# Mutating a minibinder against septicolysin

The surface this binder covered on septicolysin, a bacterial protein, was mostly helical: one face of a helix near the C-terminus, together with a neighboring stretch near the N-terminus. The structures and outcomes here all came from computer predictions, with nothing tested at the bench.

Target sequence: MKLAEALVQRKAVKEKLERLKQRLCDNAKVQEGDRPNEDPTVLLREVDSTLTELETLTVRINRTNIATAMPDGSGTLMEAIARRDMLNLKRAILESVIDGAGPPRERWVMTRSEIKWRPTVDVAQVQKEIDALAKAYRELDTQIQAVNWTAELAE

Starting binder, 74 residues: SPLDKAYAEMVKYIEKGSVEIVRSAFDDSLKSLAQSYPKLFKKFKKVYKKALKKSKMKPEDKKELLEKLEKISV

Backbone model:
């Protein structure tokens, strides 16, 4: 099984678990004199079995990420994924910084003082860094996706 | 090239009719390819369209996946 195929299966197992959670919540209490539509004990057993499946897939995916080398010799797939995620996290942080900088409120008003706010960062330079991070993210993500399609899932 | 080999693997899943795997690849993988390697994306767009038309997938699944593929911009 390819690593990419296992990633799709893990997503499907997580979605099944969310549906089981909802069915449990719907059956966790009933009106006085009624019975639940589904037996919560059976649903809990299905949750346990589904969690075991999710654990197995997660361990095998993580082992594959550690054991797989990037074709460019830069390191492991695990290290590439971490670098990609940090590129995106930094981009998101810098976007929040730009949102927090706000428009300048400086005016040439000499007769009354009031508290004024102005940006303390070079917004143009931060925007250039955001664009560079977005590009680096897309290039690395393409390489990671390519490896996901060729790497075999480890035991 | 490593990218050519990787994106050629998806043709096998299209031919097998593996709708969930192909949908996931179109949603997650092809946007980055289109933006970073537009010539390679245009090549595989043609390959995937041809493979989808010949596949044994249900007509509604073919329509969904062809629409997703056309929606991806360079």
């Amino acid at each position: 099984m390819k690593l990419a195929e296992a990633l799709v299966q893990r997503k499907a197992v997580k979605e099944k678990l969310e549906r089981l959670k909802q069915r449990l919540c719907d059956n966790a209490k009933v009106q006085e004199g009624d019975r639940p539509n589904e037996d919560p004990t059976v649903l809990l057993r299905e949750v346990d079995s589904t969690l075991t499946e999710l654990e197995t897939l997660t361990v095998r995916i993580n082992r594959t990420n550690i054991a797989t080398a990037m074709p460019d010799g830069s390191g492991t797939l695990m290290e590439a994924i971490a670098r990609r995620d940090m590129l995106n996290l930094k981009r998101a942080i810098l976007e929040s910084v730009i949102d927090g900088a706000g428009p300048p409120r400086e005016r040439w008003v000499m007769t009354r003082s009031e508290i004024k706010w102005r940006p303390t960062v070079d917004v143009a330079q931060v925007q250039k860094e955001i664009d560079a991070l977005a590009k680096a993210y897309r290039e690395l993500d393409t390489q990671i996706q390519a490896v996901n399609w060729t790497a075999e899932l480890a035991e | 090239s490593p990218l050519d080999k990787a994106y050629a693997e998806m043709v096998k899943y299209i031919e097998k009719g593996s709708v969930e795997i192909v949908r996931s690849a179109f949603d997650d993988s092809l946007k980055s390819l289109a933006q970073s390697y537009p010539k390679l994306f245009k090549k595989f767009k043609k390959v995937y369209k041809k493979a989808l038309k010949k596949s044994k997938m249900k007509p509604e699944d073919k329509k969904e996946l062809l629409e997703k593929l056309e929606k991806i911009s360079v």

Each trial mutated the running best, which at first was the starting binder. All mutations were in the binder.

## Trial 1: S36→N

S36, on the binder's second helix, lay against target E139. When S36→N was introduced, predicted binding weakened. The variant could not be placed reliably on the target, so the contacts offered no explanation.

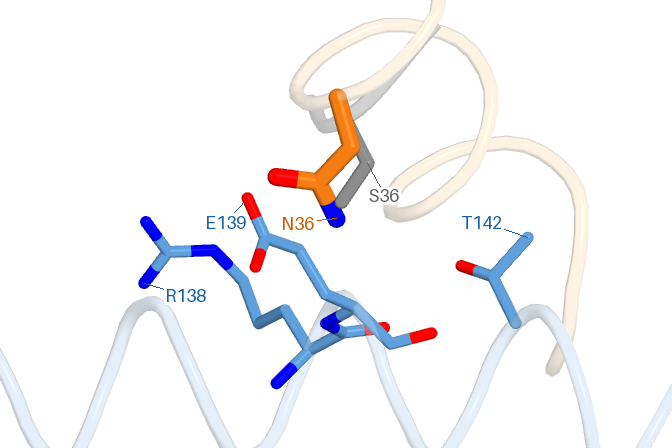
S36→N near target R138, E139 and T142, with the old side chain gray, the new one orange and target residues blue. These views use one predicted model apiece and draw its polar contacts as dashes; only those that persist from model to model count as bonds in the text.

## Trial 2: A25→V

A25, also on helix 2, rested against target W149. Predicted binding by the A25→V variant trailed that of the running best. No dependable bound arrangement emerged; perhaps branched valine needed more room than the indole ring left.

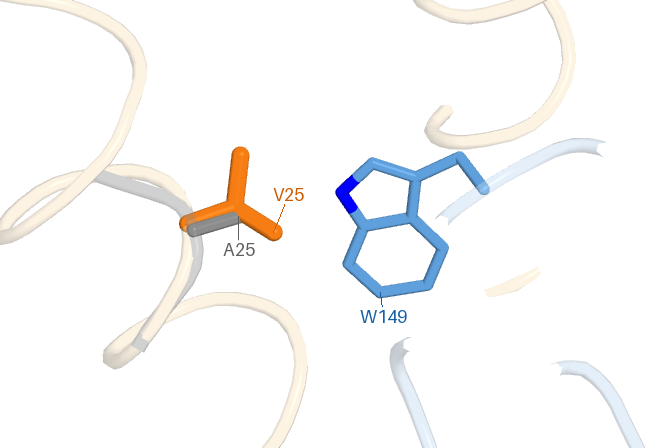
A25→V beside target W149.

## Trial 3: Y7→R, M10→R, A25→D, Q35→E

On helix 1, Y7 touched target T142 and M10 touched W149. A25 also met W149, and Q35 hydrogen-bonded to target R138. With these mutations, affinity was expected to decrease. The binding geometry was uncertain. Charges around W149 may have been costly, but no single mutation could be blamed.

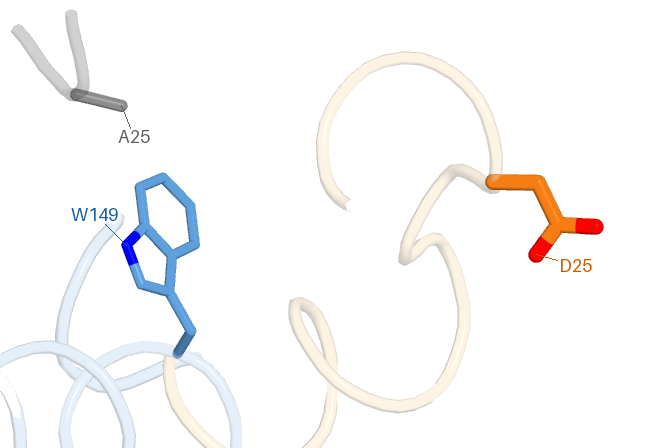
A25→D beside target W149, with the variant overlaid on the earlier design's pose.

## Trial 4: A6→W

A6, on helix 1, touched target A146. When A6→W was introduced, predicted binding improved greatly, and the variant became the running best.

W6 reached across target Q145, A146 and W149, probably burying surface that a methyl group had left open. Elsewhere, binder P2 met target P71, and binder E9 and D28 formed salt bridges with target K2 and K11, respectively.

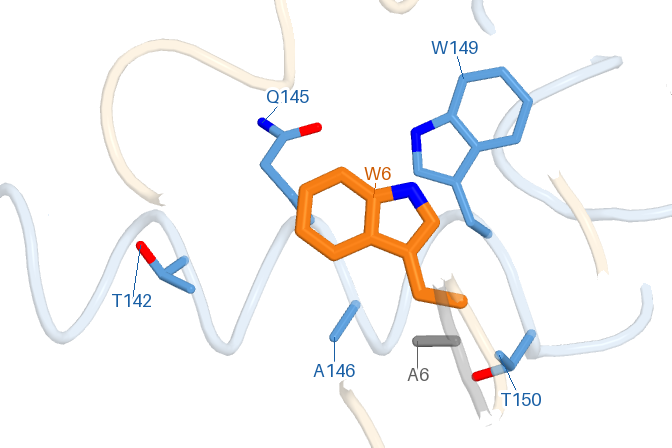
A6→W among target T142, Q145, A146, W149 and T150.

## Trial 5: E9→Q, M10→L, S32→R, Q35→H

E9 paired with target K2, and M10 touched W149. S32 and Q35 met target R138, with S32 also hydrogen-bonding to D141 and, through the backbone, T142. Predicted binding by this variant fell far behind the running best. Its placement was unreliable. Arginine might have crowded position 32 or repelled R138, though that effect was not isolated.

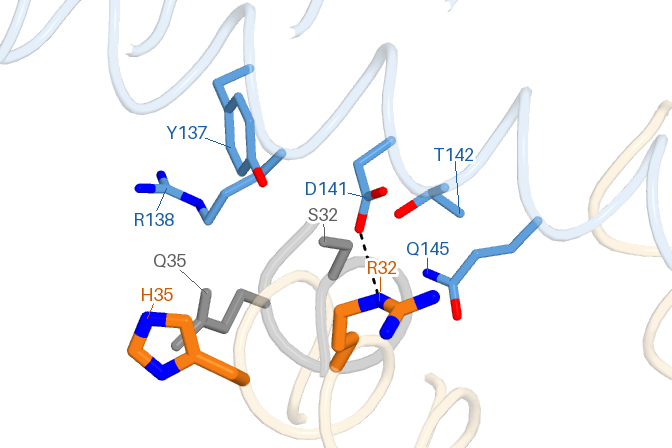
S32→R and Q35→H near target Y137, R138, D141, T142 and Q145.

## Trial 6: A25→F

A25 still sat against target W149. With phenylalanine there, affinity was expected to drop sharply. No trustworthy complex resulted. As with valine, a lack of room seemed plausible.

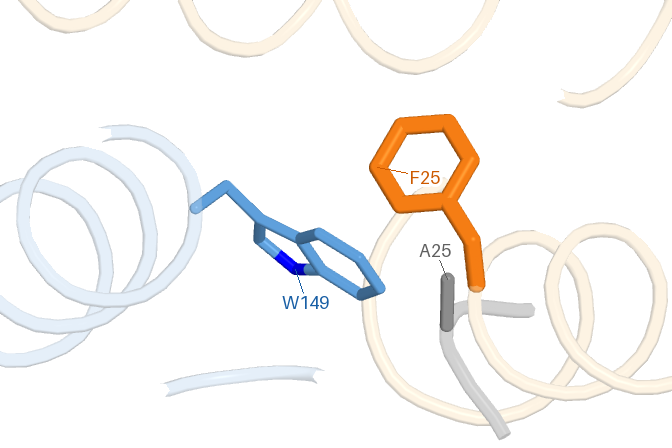
A25→F beside target W149.

## Trial 7: P2→V, L3→I, I21→L, S24→A

At the start of helix 1, P2 touched target P71, while L3 only grazed T142 and A146. On helix 2, I21 met target E5, V8 and W149, and S24 met V8. When these mutations were introduced, predicted binding improved, and all four were carried forward.

V2 contacted target A146 and V147 as well as P71, and I3 settled against T142. L21 and A24 kept their predecessors' partners. Better nonpolar packing may have outweighed the loss of the salt bridges to target K2 and K11, but the credit belonged to the group.

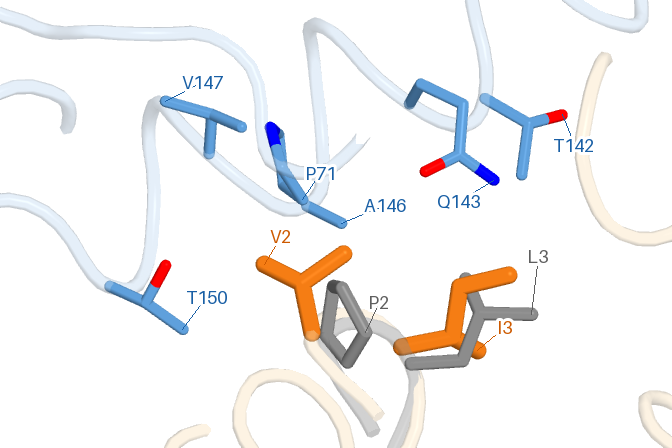
P2→V and L3→I near target P71, T142, Q143, A146, V147 and T150.

## Trial 8: A25→F

In the updated binder, A25 again lay against target W149. Predicted binding by the A25→F variant trailed the running best by a wide margin.

F25 only brushed W149. Binder I3 lost target T142, and S29 lost its packing with Q145 and its hydrogen bond to W149, although the E9 salt bridge returned. The ring apparently disturbed the surrounding fit.

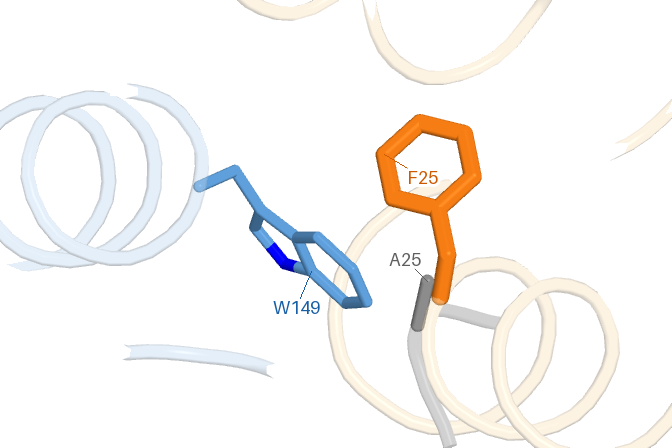
A25→F next to target W149.

## Trial 9: W6→A

W6 covered target Q145, A146 and W149. On returning it to alanine, affinity was expected to decrease steeply. The binder no longer had a well-defined position, supporting the idea that this tryptophan anchored it.

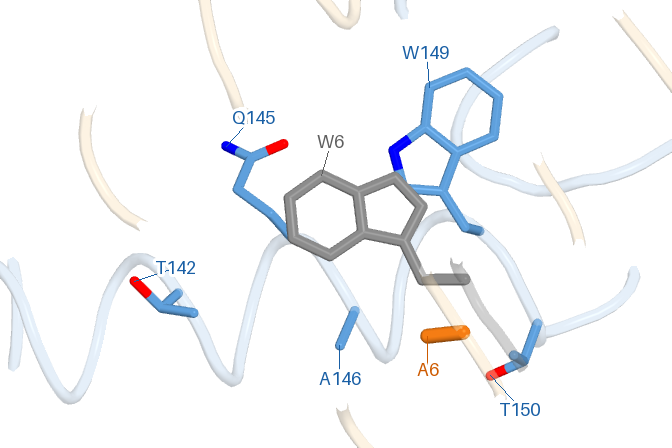
W6→A among target T142, Q145, A146, W149 and T150.

## Trial 10: Y37→K

Y37, in the loop after helix 2, leaned on target T142. When Y37→K was introduced, predicted binding improved, giving a new running best.

K37 made no lasting target contact. However, binder S36 now lay against target R138 and E139 and hydrogen-bonded to T142, giving up a bond to the R138 backbone. Removing the ring may have let the helix end seat better.

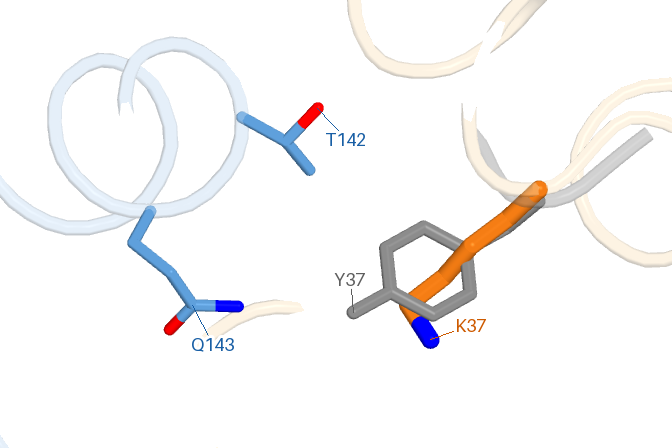
Y37→K near target T142 and Q143.

## Trial 11: W6→D, L33→N, Q35→W, S36→F

W6 covered target Q145, A146 and W149. L33 touched T142, with a backbone hydrogen bond, Q35 met R138, and S36 met R138, E139 and T142. This variant's predicted binding lagged far behind the running best. No credible docking was found. Losing W6 could have been enough, judging from trial 9, but the other mutations may have contributed.

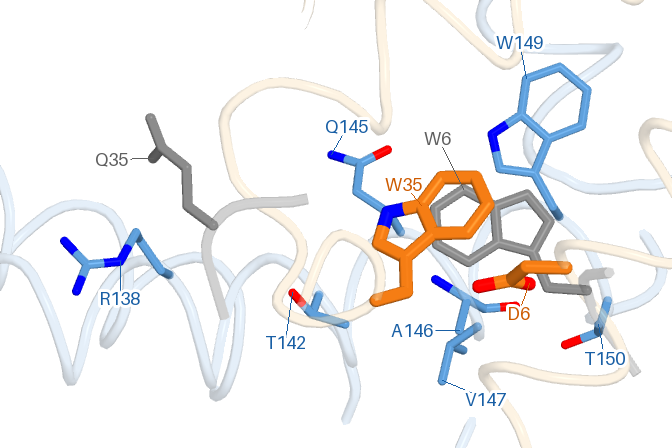
W6→D and Q35→W near target R138, T142, Q145, A146, V147, W149 and T150, with the variant overlaid on the earlier design's pose.

## Trial 12: S29→L

S29, on helix 2, hydrogen-bonded to target Q145 and W149. With leucine in its place, affinity was expected to fall substantially.

L29 touched both residues, but its side chain could not hydrogen-bond. Binder W6 also lost target Q145, Y13 lost its bond to E5, and A24 lost V8, although S32 gained a bond to T142. The site seemed to prefer a compact polar group.

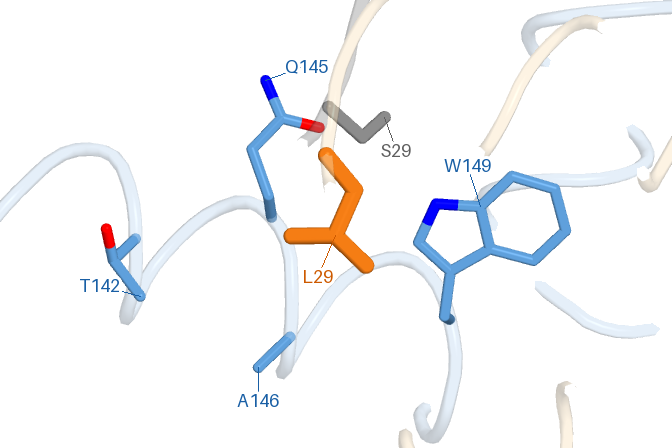
S29→L among target T142, Q145, A146 and W149.

## Trial 13: A25→F

A25 remained against target W149. When A25→F was introduced into this running best, predicted binding weakened greatly.

F25 did lie against W149, and the E9 salt bridge reappeared, but binder I3 lost target T142 and S32 lost R138. Accommodating the ring probably shifted both helices.

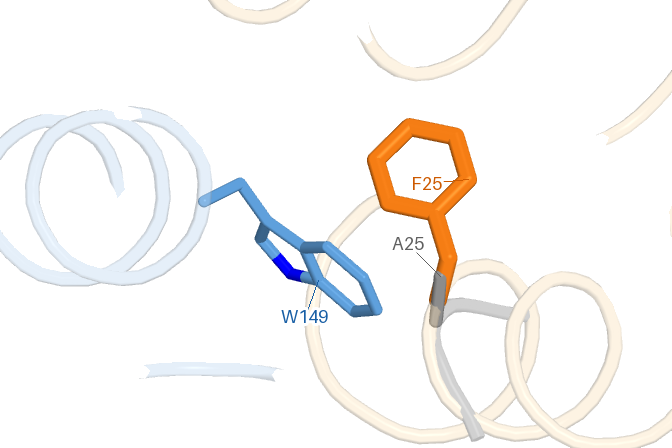
A25→F alongside target W149.

## Trial 14: V2→I

V2 touched target P71, A146 and V147. Predicted binding by the V2→I variant resembled that of the running best, and valine stayed. I2 kept those contacts and reached target T150, so the extra carbon seemed tolerated without adding much.

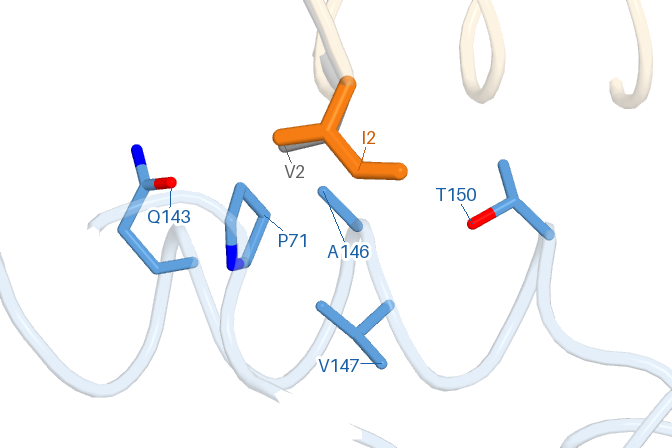
V2→I near target P71, Q143, A146, V147 and T150.

## Trial 15: V2→F, E9→N, M10→F, S32→A

V2 met target P71, A146 and V147, E9 skimmed K2 and W149, and M10 touched W149. S32 met R138 and hydrogen-bonded to D141 and T142. With these mutations, affinity was expected to decrease markedly. The bound arrangement was unresolved. Added bulk or the missing serine hydroxyl could have mattered, but their effects were inseparable.

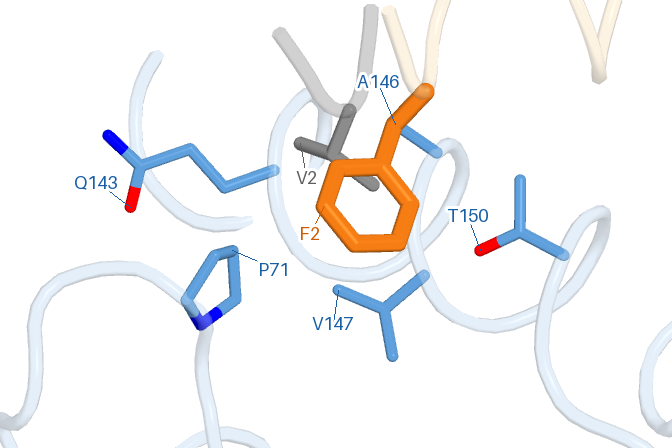
V2→F near target P71, Q143, A146, V147 and T150.

## Trial 16: S29→D

S29 hydrogen-bonded to target Q145 and W149. When S29→D was introduced, predicted binding was essentially unchanged, and serine was retained.

D29 still touched Q145 and hydrogen-bonded only to W149, while binder A24 lost target V8 and S36 lost E139. Unlike leucine, aspartate could accept a bond from the indole NH, which may explain why it was tolerated.

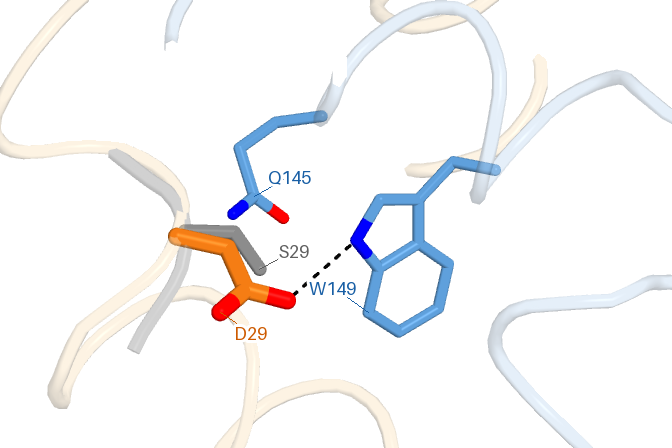
S29→D beside target Q145 and W149.

## Trial 17: L21→N

L21 spanned target E5, V8 and W149. Predicted binding by the L21→N variant fell short of the running best. N21 kept only W149, suggesting that a polar amide was poorly suited to bridging the two target helices.

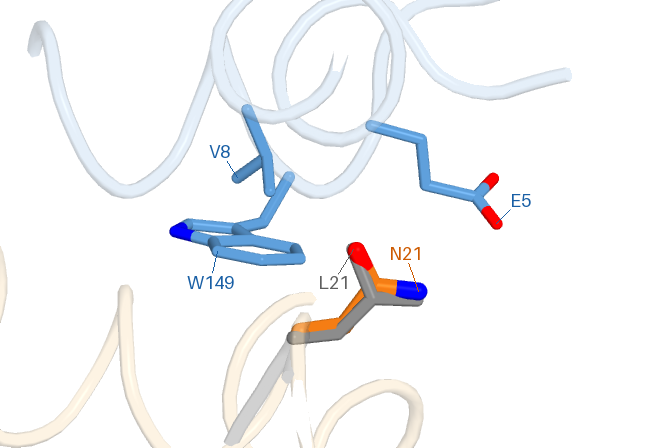
L21→N near target E5, V8 and W149.

## Trial 18: V2→S, K5→E, W6→A, E9→S

V2 touched target P71, A146 and V147, and W6 covered Q145, A146 and W149. K5 lightly touched target T150, as E9 did K2 and W149. With these mutations, affinity was expected to decline heavily.

S2 only grazed target P71, binder E5 had no stable partner, A6 kept just A146, and S9 skimmed W149. Helix 1 had probably lost too much nonpolar surface, consistent with W6→A alone.

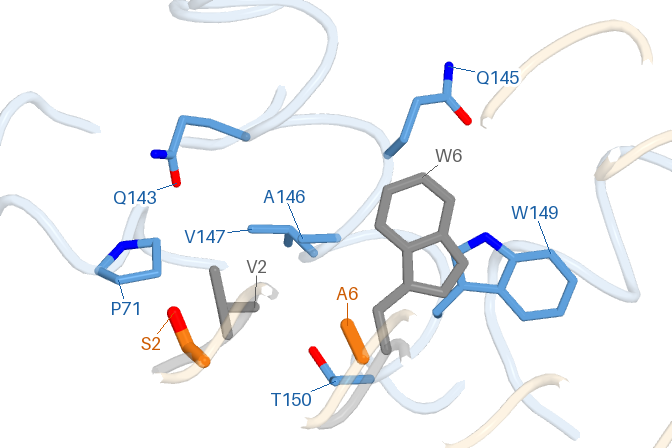
W6→A and V2→S near target P71, Q143, Q145, A146, V147, W149 and T150.

## Trial 19: V2→F

V2 again sat against target P71, A146 and V147. When V2→F was introduced alone, predicted binding weakened. F2 kept those partners and added T150, just as isoleucine had, so the contacts did not explain the difference. The rigid ring may have fitted less comfortably.

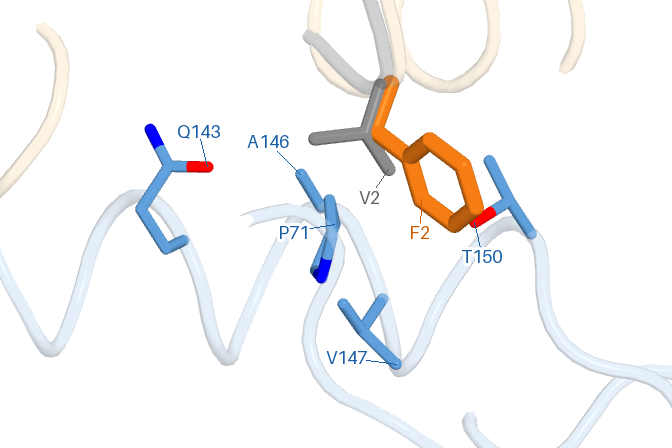
V2→F among target P71, Q143, A146, V147 and T150.

## The final design and what the target wants

The overall best came from trial 10 and carried P2→V, L3→I, A6→W, I21→L, S24→A and Y37→K. Its modelled interface was confident, and it was predicted to bind far better than the starting design.

Final sequence: SVIDKWYAEMVKYIEKGSVELVRAAFDDSLKSLAQSKPKLFKKFKKVYKKALKKSKMKPEDKKELLEKLEKISV

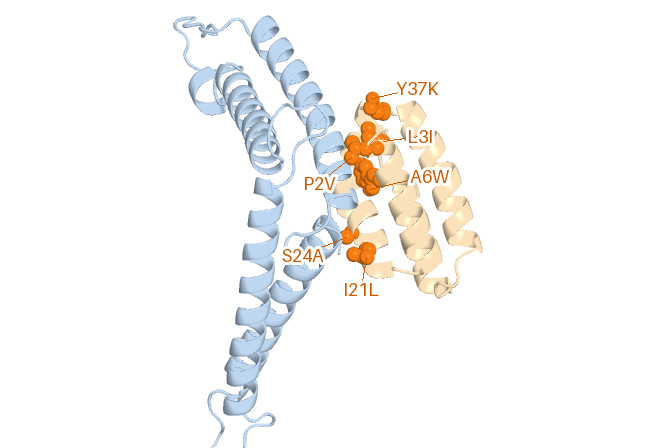
The final complex, with the target pale blue, the binder pale orange and side chains that differ from the start shown as orange spheres.

The predictions favored an interface built around target W149, surrounded by binder W6, M10, Y13, L21, A25 and S29. Tryptophan at position 6 was the best-supported anchor. Position 25 favored alanine over anything larger that was tried, and position 29 favored a small polar residue, serine or aspartate.

Nearby, the predictions favored medium aliphatic side chains: valine or isoleucine at binder position 2, facing target P71, A146 and V147, and leucine at 21, reaching target V8. Binder S32, L33, Q35 and S36 covered the target's R138 to T142 stretch, though only S36 was tested alone, where serine beat asparagine. At position 37, lysine was preferred to tyrosine despite making no steady contact.

The changes to avoid, by these predictions, were shrinking W6, enlarging A25, and placing phenylalanine at 2, asparagine at 21 or leucine at 29. Salt bridges to target K2 and K11 appeared dispensable, and an added contact did not by itself make a better design.